Q: The target is phosphotriesterase-related protein: MIDFEKKVIEATTLVQSELGCPVSFHPGRNPESPFEIIRIFQEAGGDVSKVAMSHLDRTIFDEGQLTEFAELGCYCEFDLFGIECSYYQLNEAIDMPSDAQRIQSIWQLVDGNFEDRILLSHDIHTKHRLTKFGGHGYTYIFDNVVPKMSNRGLSSSIVKKFLVDNPKAWLTFK

The starting minibinder is: SRTDVYLFDSDANRLDATTNEELYASSYIEALKESNDSNAMALVVFFYEDDNGDDAARAILVIDTGDGIYLLIVARYSRS

Predicted starting complex, target first:
Amino acid sequence: MIDFEKKVIEATTLVQSELGCPVSFHPGRNPESPFEIIRIFQEAGGDVSKVAMSHLDRTIFDEGQLTEFAELGCYCEFDLFGIECSYYQLNEAIDMPSDAQRIQSIWQLVDGNFEDRILLSHDIHTKHRLTKFGGHGYTYIFDNVVPKMSNRGLSSSIVKKFLVDNPKAWLTFK
Amino acid sequence: SRTDVYLFDSDANRLDATTNEELYASSYIEALKESNDSNAMALVVFFYEDDNGDDAARAILVIDTGDGIYLLIVARYSRS
């Protein structure tokens, strides 16, 4: 983590701490970045339970490392469902995971009792396809991802956590 | 660093100029609309490389003002 990014995180943490608001970090492609962001945020006095870490399905590929990240206590967002294009990955040494591989990573987190910290969404770049722009919004997740999750043994109550309960809890603040 | 302020309607259209999609306002406005909390806000931080290849960041505070108008306060940081 370079000194520039550390200063940005520290300033962000002061704002979050004073406002008590939820915060979303969109990390770069380095798998170590999410860990360093949380460490700096927490050391500056931030409330890790208010953090959502985006893009984990393209940032942390080792499932043991993903579990270690979830143990930090923030929300883990899997937001690139439907995107397997290597160009979006921007790291030529690593292919983008399939939706099936993303579901397997989620299963491992559920197996570790992290189901209350998992968020599902479309990536921001696919937001141009949202309902207001003539796109599908959550349609892809409901039509393609949820059936695959059910076929792999994720109950409907757990999937409801990812789509409804967890985002609601994350966005609630005092 | 530089701080800019933007105004959006509930459909994520800029009220003061043409919408700039690089801010990704639509997703956060949708999320805040669902909160049903007139004081709803969220802080979003992006780490990226700017057009010169230098490390950069944006910190965006999104605020539901309660009248169908959303305020985005954008702080831009660049190493260069």
């Amino acid at each position: 983590m370079i000194d520039f990014e550390k200063k940005v995180i520290e300033a962000t943490t002061l704002v979050q701490s004073e406002l008590g608001c939820p915060v979303s970090f969109h990390p770069g492609r380095n798998p170590e970045s999410p860990f360093e962001i949380i460490r700096i945020f927490q050391e500056a006095g931030g409330d890790v339970s208010k953090v959502a870490m985006s893009h984990l399905d393209r940032t942390i590929f080792d499932e043991g490392q993903l579990t270690e990240f979830a143990e930090l206590g923030c929300y883990c967002e899997f937001d690139l469902f439907g995107i397997e294009c290597s160009y979006y990955q921007l790291n030529e040494a690593i292919d983008m995971p399939s939706d099936a591989q993303r579901i397997q990573s989620i299963w491992q987190l559920v197996d570790g009792n992290f189901e209350d910290r998992i968020l599902l969404s479309h990536d921001i770049h696919t937001k141009h396809r949202l309902t207001k722009f003539g796109g599908h919004g959550y349609t892809y997740i409901f039509d393609n991802v949820v059936p695959k999750m059910s076929n792999r043994g994720l109950s409907s109550s757990i999937v409801k956590k990812f789509l409804v309960d967890n985002p609601k809890a994350w966005l609630t603040f005092k | 660093s530089r701080t800019d302020v933007y105004l959006f309607d509930s459909d994520a259209n800029r009220l003061d100029a043409t919408t700039n999609e690089e801010l990704y306002a639509s997703s956060y406005i949708e999320a805040l609309k669902e909160s049903n909390d007139s004081n709803a806000m969220a802080l979003v931080v992006f780490f990226y490389e700017d057009d010169n290849g230098d490390d950069a960041a944006r910190a965006i505070l999104v605020i539901d003002t309660g009248d169908g108008i959303y305020l985005l306060i954008v702080a831009r940081y660049s190493r260069s």

A: All structures and binding changes here are computed rather than measured, reflecting how a predictive model rates each variant's interface.

Q: Binder Y28, in helix 1, hydrogen-bonds to target H26, and binder A42, in strand 3, grazes target P22. Which direction does binding move with Y28K and A42F?

A: Downward, by prediction, so the starting design remains the incumbent. The mutant cannot be placed reliably on the target. Losing the tyrosine's hydrogen bond may matter, as may fitting a rigid ring at 42.

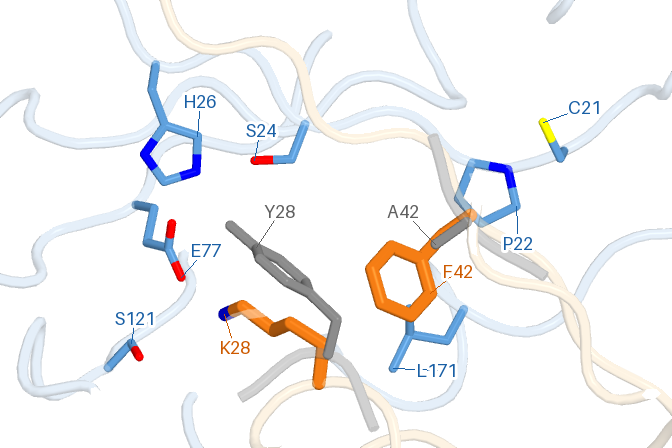
Y28K and A42F near target P22, S24 and H26, with old side chains gray, new ones orange and target residues blue. The close-ups each come from a single predicted structure, whose polar contacts are dashed; the description keeps to bonds found in a majority of the models.

Q: Binder loop residue N36 has no stable contact, while F46, in strand 3, rests against target H26. Do N36P and F46E impair binding?

A: No, they improve predicted binding, and both carry forward. P36 meets target T172, and E46 keeps the contact with target H26. Proline may steady the loop, and glutamate may suit a polar histidine neighbor, but neither substitution can be credited alone.

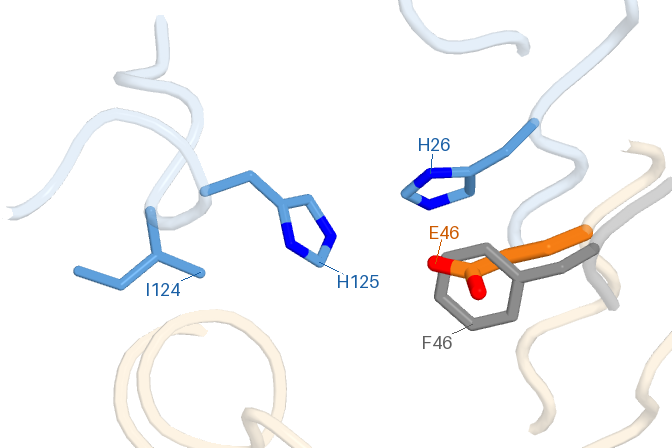
F46E beside target H26, I124 and H125.

Q: Binder L43 and V45 pair strand 3's backbone with target P22, S24 and H26, their side chains touching target residues including T12, V23 and F25. Do L43Y and V45M leave affinity intact?

A: No, predicted affinity drops sharply, and the incumbent stays. No dependable bound arrangement emerges. Paired backbones probably leave too little room for one or both longer side chains.

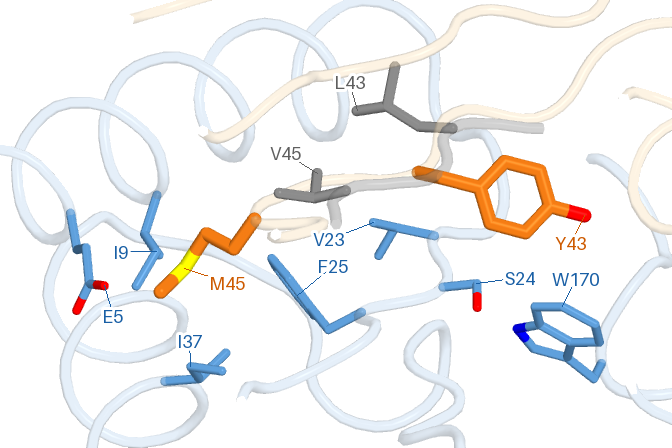
L43Y and V45M overlaid on the earlier design's pose, near target I9, V23 and F25.

Q: Binder S27, in helix 1, touches target I124, and binder E46 touches target H26. How would binding shift with S27A and E46D?

A: It is predicted to stay about level, so neither is kept. A27 touches target I124 and H125, and D46 still reaches target H26. The smaller side chains appear to do much the same job.

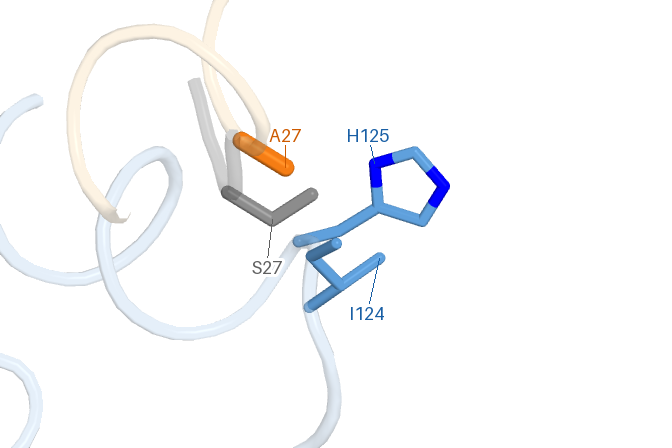
S27A beside target I124 and H125.

Q: Binder A42 only brushes target C21 and P22. Does A42M render the binder less effective?

A: No, more effective in the model, and this mutant becomes the incumbent. M42 settles against target P22, and binder M41 regains a contact with target C21. Methionine's flexible, nonpolar chain probably fills space that alanine leaves empty.

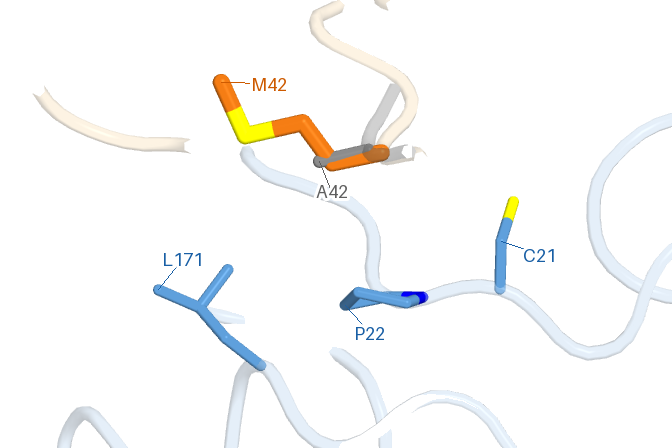
A42M near target C21, P22 and L171.

Q: In the binder's loops, S38 has no lasting partner and R79 leans on target I2. Which way does binding move with S38E and R79N?

A: Upward, the model predicts, and both join the incumbent. The backbone of E38 hydrogen-bonds to target K174, and N79 lies against target F4. Either could help, though a backbone bond does not show that glutamate's charge matters.

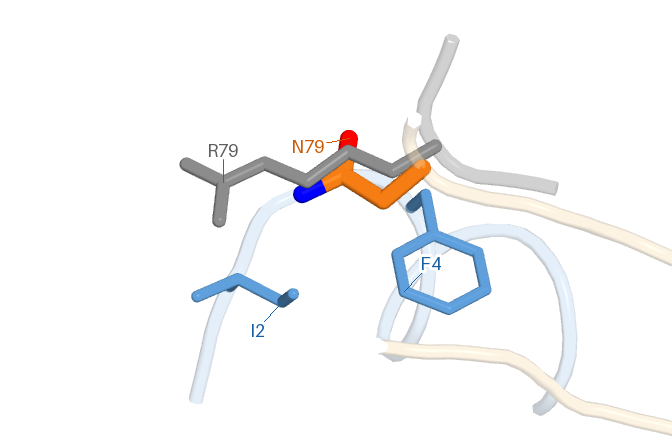
R79N beside target I2 and F4.

Q: Binder V45 sits against target T12 and F25, within the paired strand. Does V45H impair binding?

A: Yes, predicted binding is severely impaired, so valine stays. H45 preserves the backbone pairing and even adds target V8, but binder F47 loses that same partner, and binder D37 and D55 lose target T172 and I2, respectively. A larger, polar ring likely fits this nonpolar spot poorly and unsettles its neighbors.

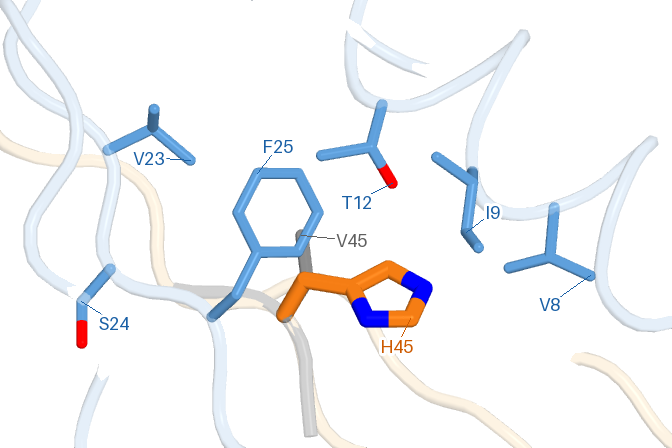
V45H among target V8, T12 and F25.

Q: Binder loop residue S35 touches target L171 and hydrogen-bonds to its backbone. Does S35M leave affinity intact?

A: No, computed affinity drops, and serine is retained. M35 touches target P22, L171 and F173 but loses the hydrogen bond, while contacts elsewhere are both gained and lost. The extra nonpolar contact apparently cannot replace a well-placed hydroxyl.

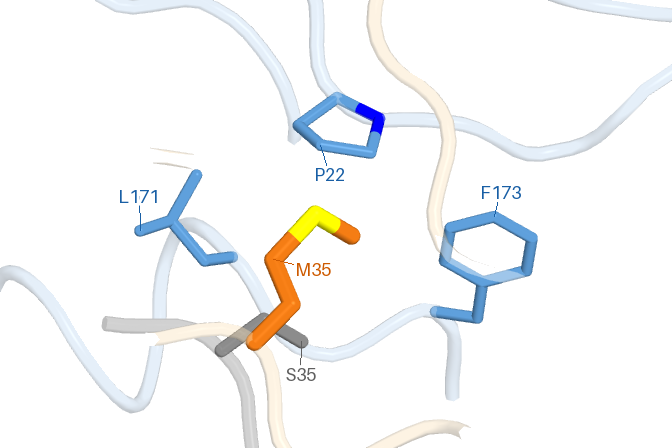
S35M near target P22, L171 and F173.

Q: Binder loop residue E22 has no regular contact, while the backbone of binder E38 bonds to target K174. How would binding shift with E22I and E38Y?

A: It is expected to weaken greatly, so the incumbent holds. Neither new residue engages the target consistently. Binder N39 gains target F173, but binder S27 and D37 lose contacts, and S35 loses its hydrogen bond. The loop around position 38 may be rearranging, although E22I could also contribute.

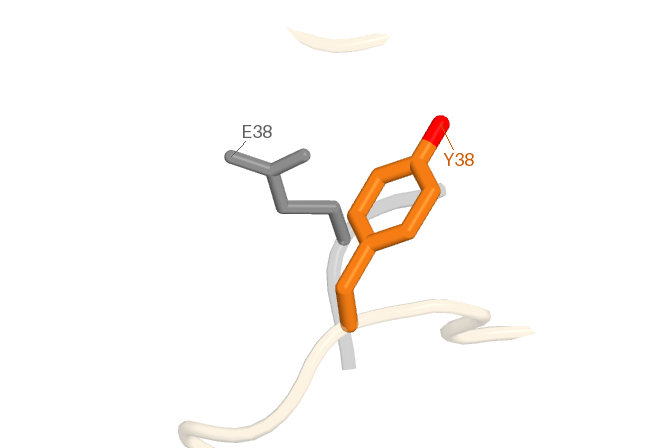
E38Y, with no target residue near enough to draw.

Q: Binder F47, in strand 3, nestles among target E5, V8, I9 and I37 and pairs its backbone with target H26. Binder A57, in strand 4, touches target F4 and V8. Do F47R and A57F make the binder less effective?

A: Yes, far less effective by prediction, and neither is adopted. The model finds no trustworthy placement. Arginine would put charge into a largely hydrophobic patch, and phenylalanine at 57 could crowd the target helix. Either might be responsible.

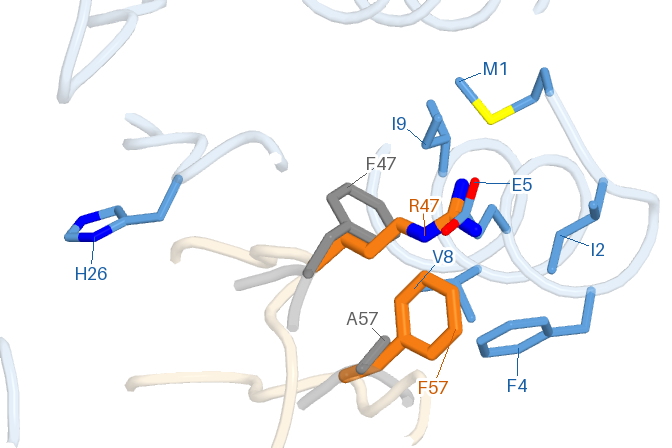
F47R and A57F overlaid on the earlier design's pose, near target F4, E5, V8 and I9.

Q: Binder loop residue Y24 has no persistent contact in the incumbent, and E38 has its backbone bond to target K174. Which direction does binding move with Y24A and E38Q?

A: Predicted binding stays roughly flat, and the incumbent is unchanged. Neither A24 nor Q38 holds a target contact. The bond to target K174 therefore looks dispensable, making its loss an unlikely explanation for the E22I and E38Y result.

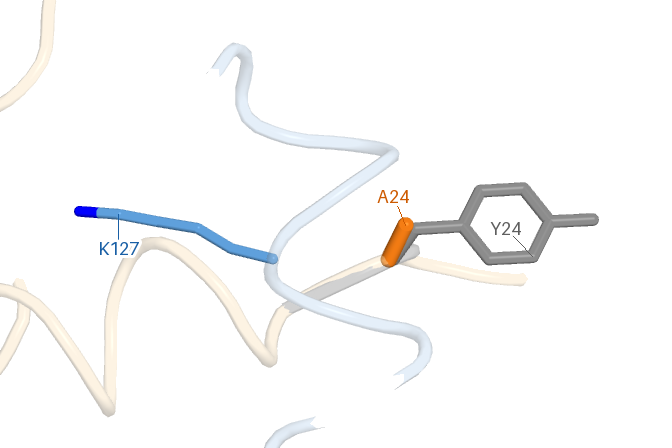
Y24A near target K127.

Q: In binder strand 3, V44 skims target S24 and H26, and E46 rests on that same histidine. Do V44I and E46D impair binding?

A: Yes, modelled binding is impaired, and both are set aside. I44 and D46 each touch target H26. Binder M42 and L43 gain contacts, but M41 loses target L19 and C21, and F47 loses target V8. Since E46D is tolerated alongside S27A, isoleucine's extra bulk may be shifting the strand, though no mutant isolates it.

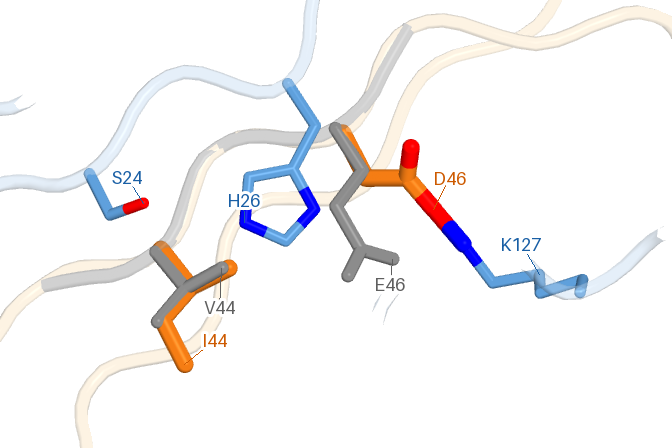
V44I and E46D near target S24, H26 and K127.

Q: Binder Y24 still lacks a firm partner, and binder N79 touches target F4. Do Y24D and N79S leave affinity intact?

A: No, predicted affinity falls steeply, and the incumbent stands. The complex is too uncertain for contacts to explain why. Alanine is tolerated at 24 alongside E38Q, so the new negative charge or the shorter side chain at 79 seems a likelier cause than losing tyrosine.

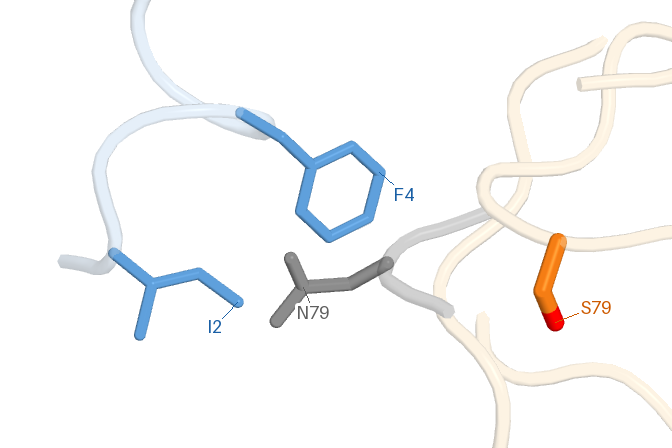
N79S overlaid on the earlier design's pose, beside target I2 and F4.

Q: Binder V44 lies at the edge of target S24 and H26, while binder F47 covers target E5, V8, I9 and I37. How would binding shift with V44L and F47T?

A: It would likely weaken greatly, according to the model, so neither carries forward. The mutant has no convincing docked position. Threonine probably cannot fill the phenyl ring's space, and leucine may add unwelcome bulk at 44.

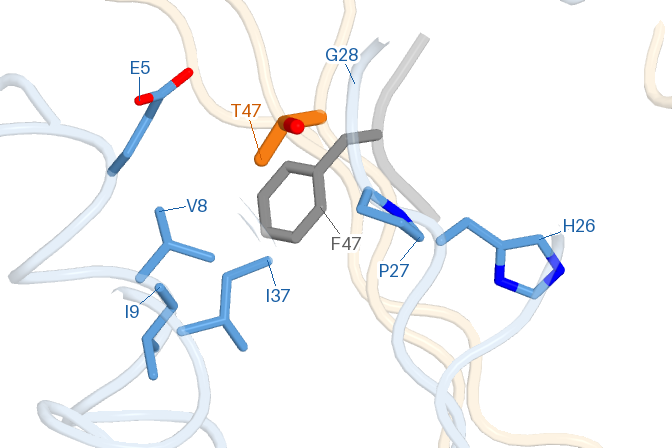
F47T among target E5, V8, I9 and I37.

Q: Binder A31, in helix 1, just reaches target L171. Does A31T render the binder less effective?

A: No, it is predicted to bind more effectively, making this mutant the incumbent. T31 presses against target W170 and L171. Its somewhat larger, branched side chain probably closes a gap beside these hydrophobic residues.

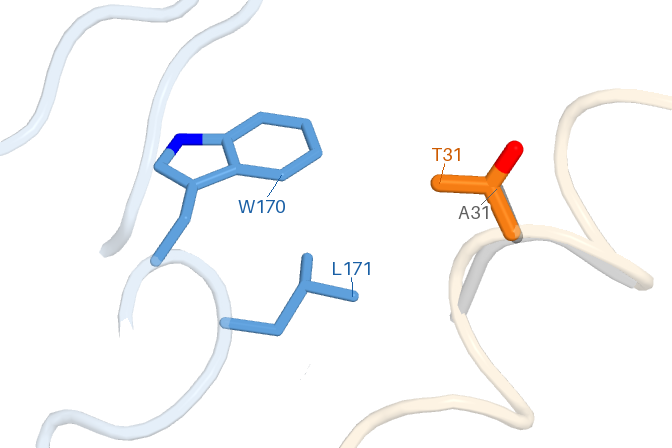
A31T beside target W170 and L171.

Q: Binder L43 contacts target T12, Q16 and V23, with backbone bonds to target P22 and S24. Which way does binding move with L43H?

A: Far downward in the prediction, so leucine stays. The model cannot settle on a bound arrangement. Like tyrosine earlier, histidine brings a rigid ring with polar atoms to a site that seems to prefer an aliphatic side chain.

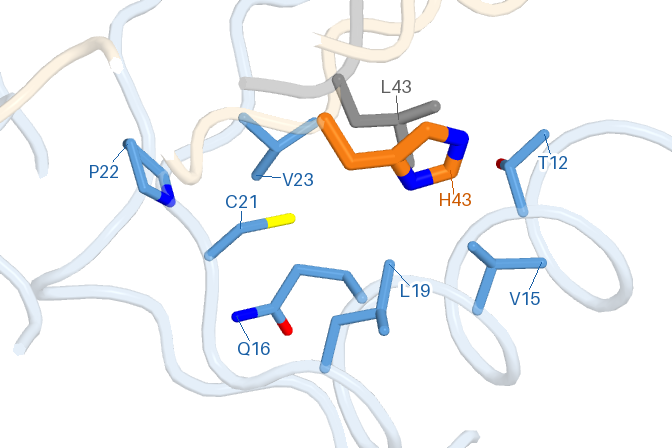
L43H overlaid on the earlier design's pose, near target T12, Q16 and V23.

Q: Binder S35 hydrogen-bonds to the backbone of target L171, and binder N79 rests on target F4. Do S35E and N79L impair binding?

A: Yes, predicted binding is heavily impaired, and neither is kept. E35 touches target K168 and L171 without the hydrogen bond, and L79 has no stable partner. Binder T31 also loses target W170, and binder P36 loses target K168 and T172. As with S35M, losing the hydroxyl is a plausible cause, but N79L may share the blame.

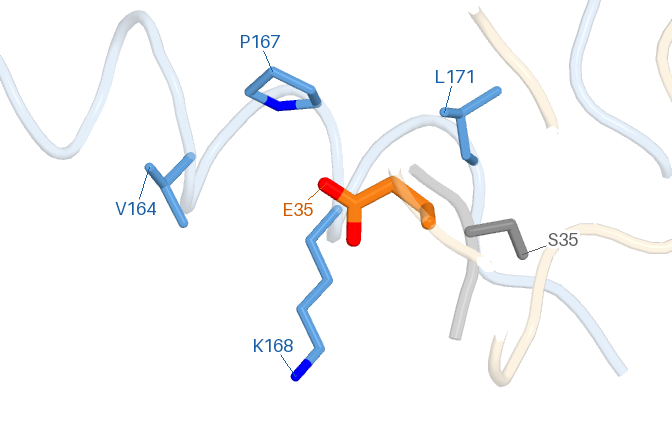
S35E near target P167, K168 and L171.

Q: Which design ranks highest overall?

A: The incumbent carrying A31T, N36P, S38E, A42M, F46E and R79N. It ranks far above the start in predicted binding, and its interface is modelled with confidence. Its sequence is: SRTDVYLFDSDANRLDATTNEELYASSYIETLKESPDENAMMLVVEFYEDDNGDDAARAILVIDTGDGIYLLIVARYSNS

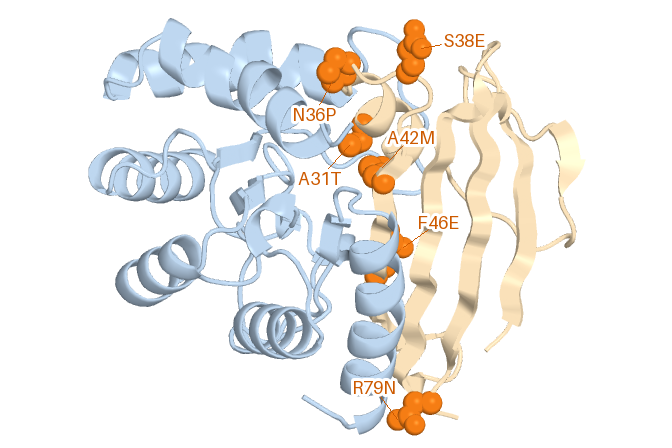
The whole final complex, with the target pale blue, the binder pale orange and side chains that differ from the start as orange spheres.

Q: What does this target want from a binder?

A: The predictions favor a binder strand paired with the target backbone from P22 to H26, carrying well-fitted hydrophobic side chains: leucine at 43, valine at 45 and probably phenylalanine at 47. Beside it, binder A57 and Y77 cover target F4 and V8.

Around that core, they favor flexible methionine at 42 against target P22, threonine at 31 against target W170 and L171, and serine at 35 bonding to the backbone of target L171. Binder P36 with E46, and E38 with N79, are supported only as pairs.

They disfavor polar rings at binder positions 43 and 45 and long replacements for S35. Less certainly, because those substitutions come paired with others, they disfavor a charged or small residue at 47 and added bulk at 44 or 57. New contacts seem to help mainly when they fill a gap and leave the existing hydrogen bonds and core packing in place.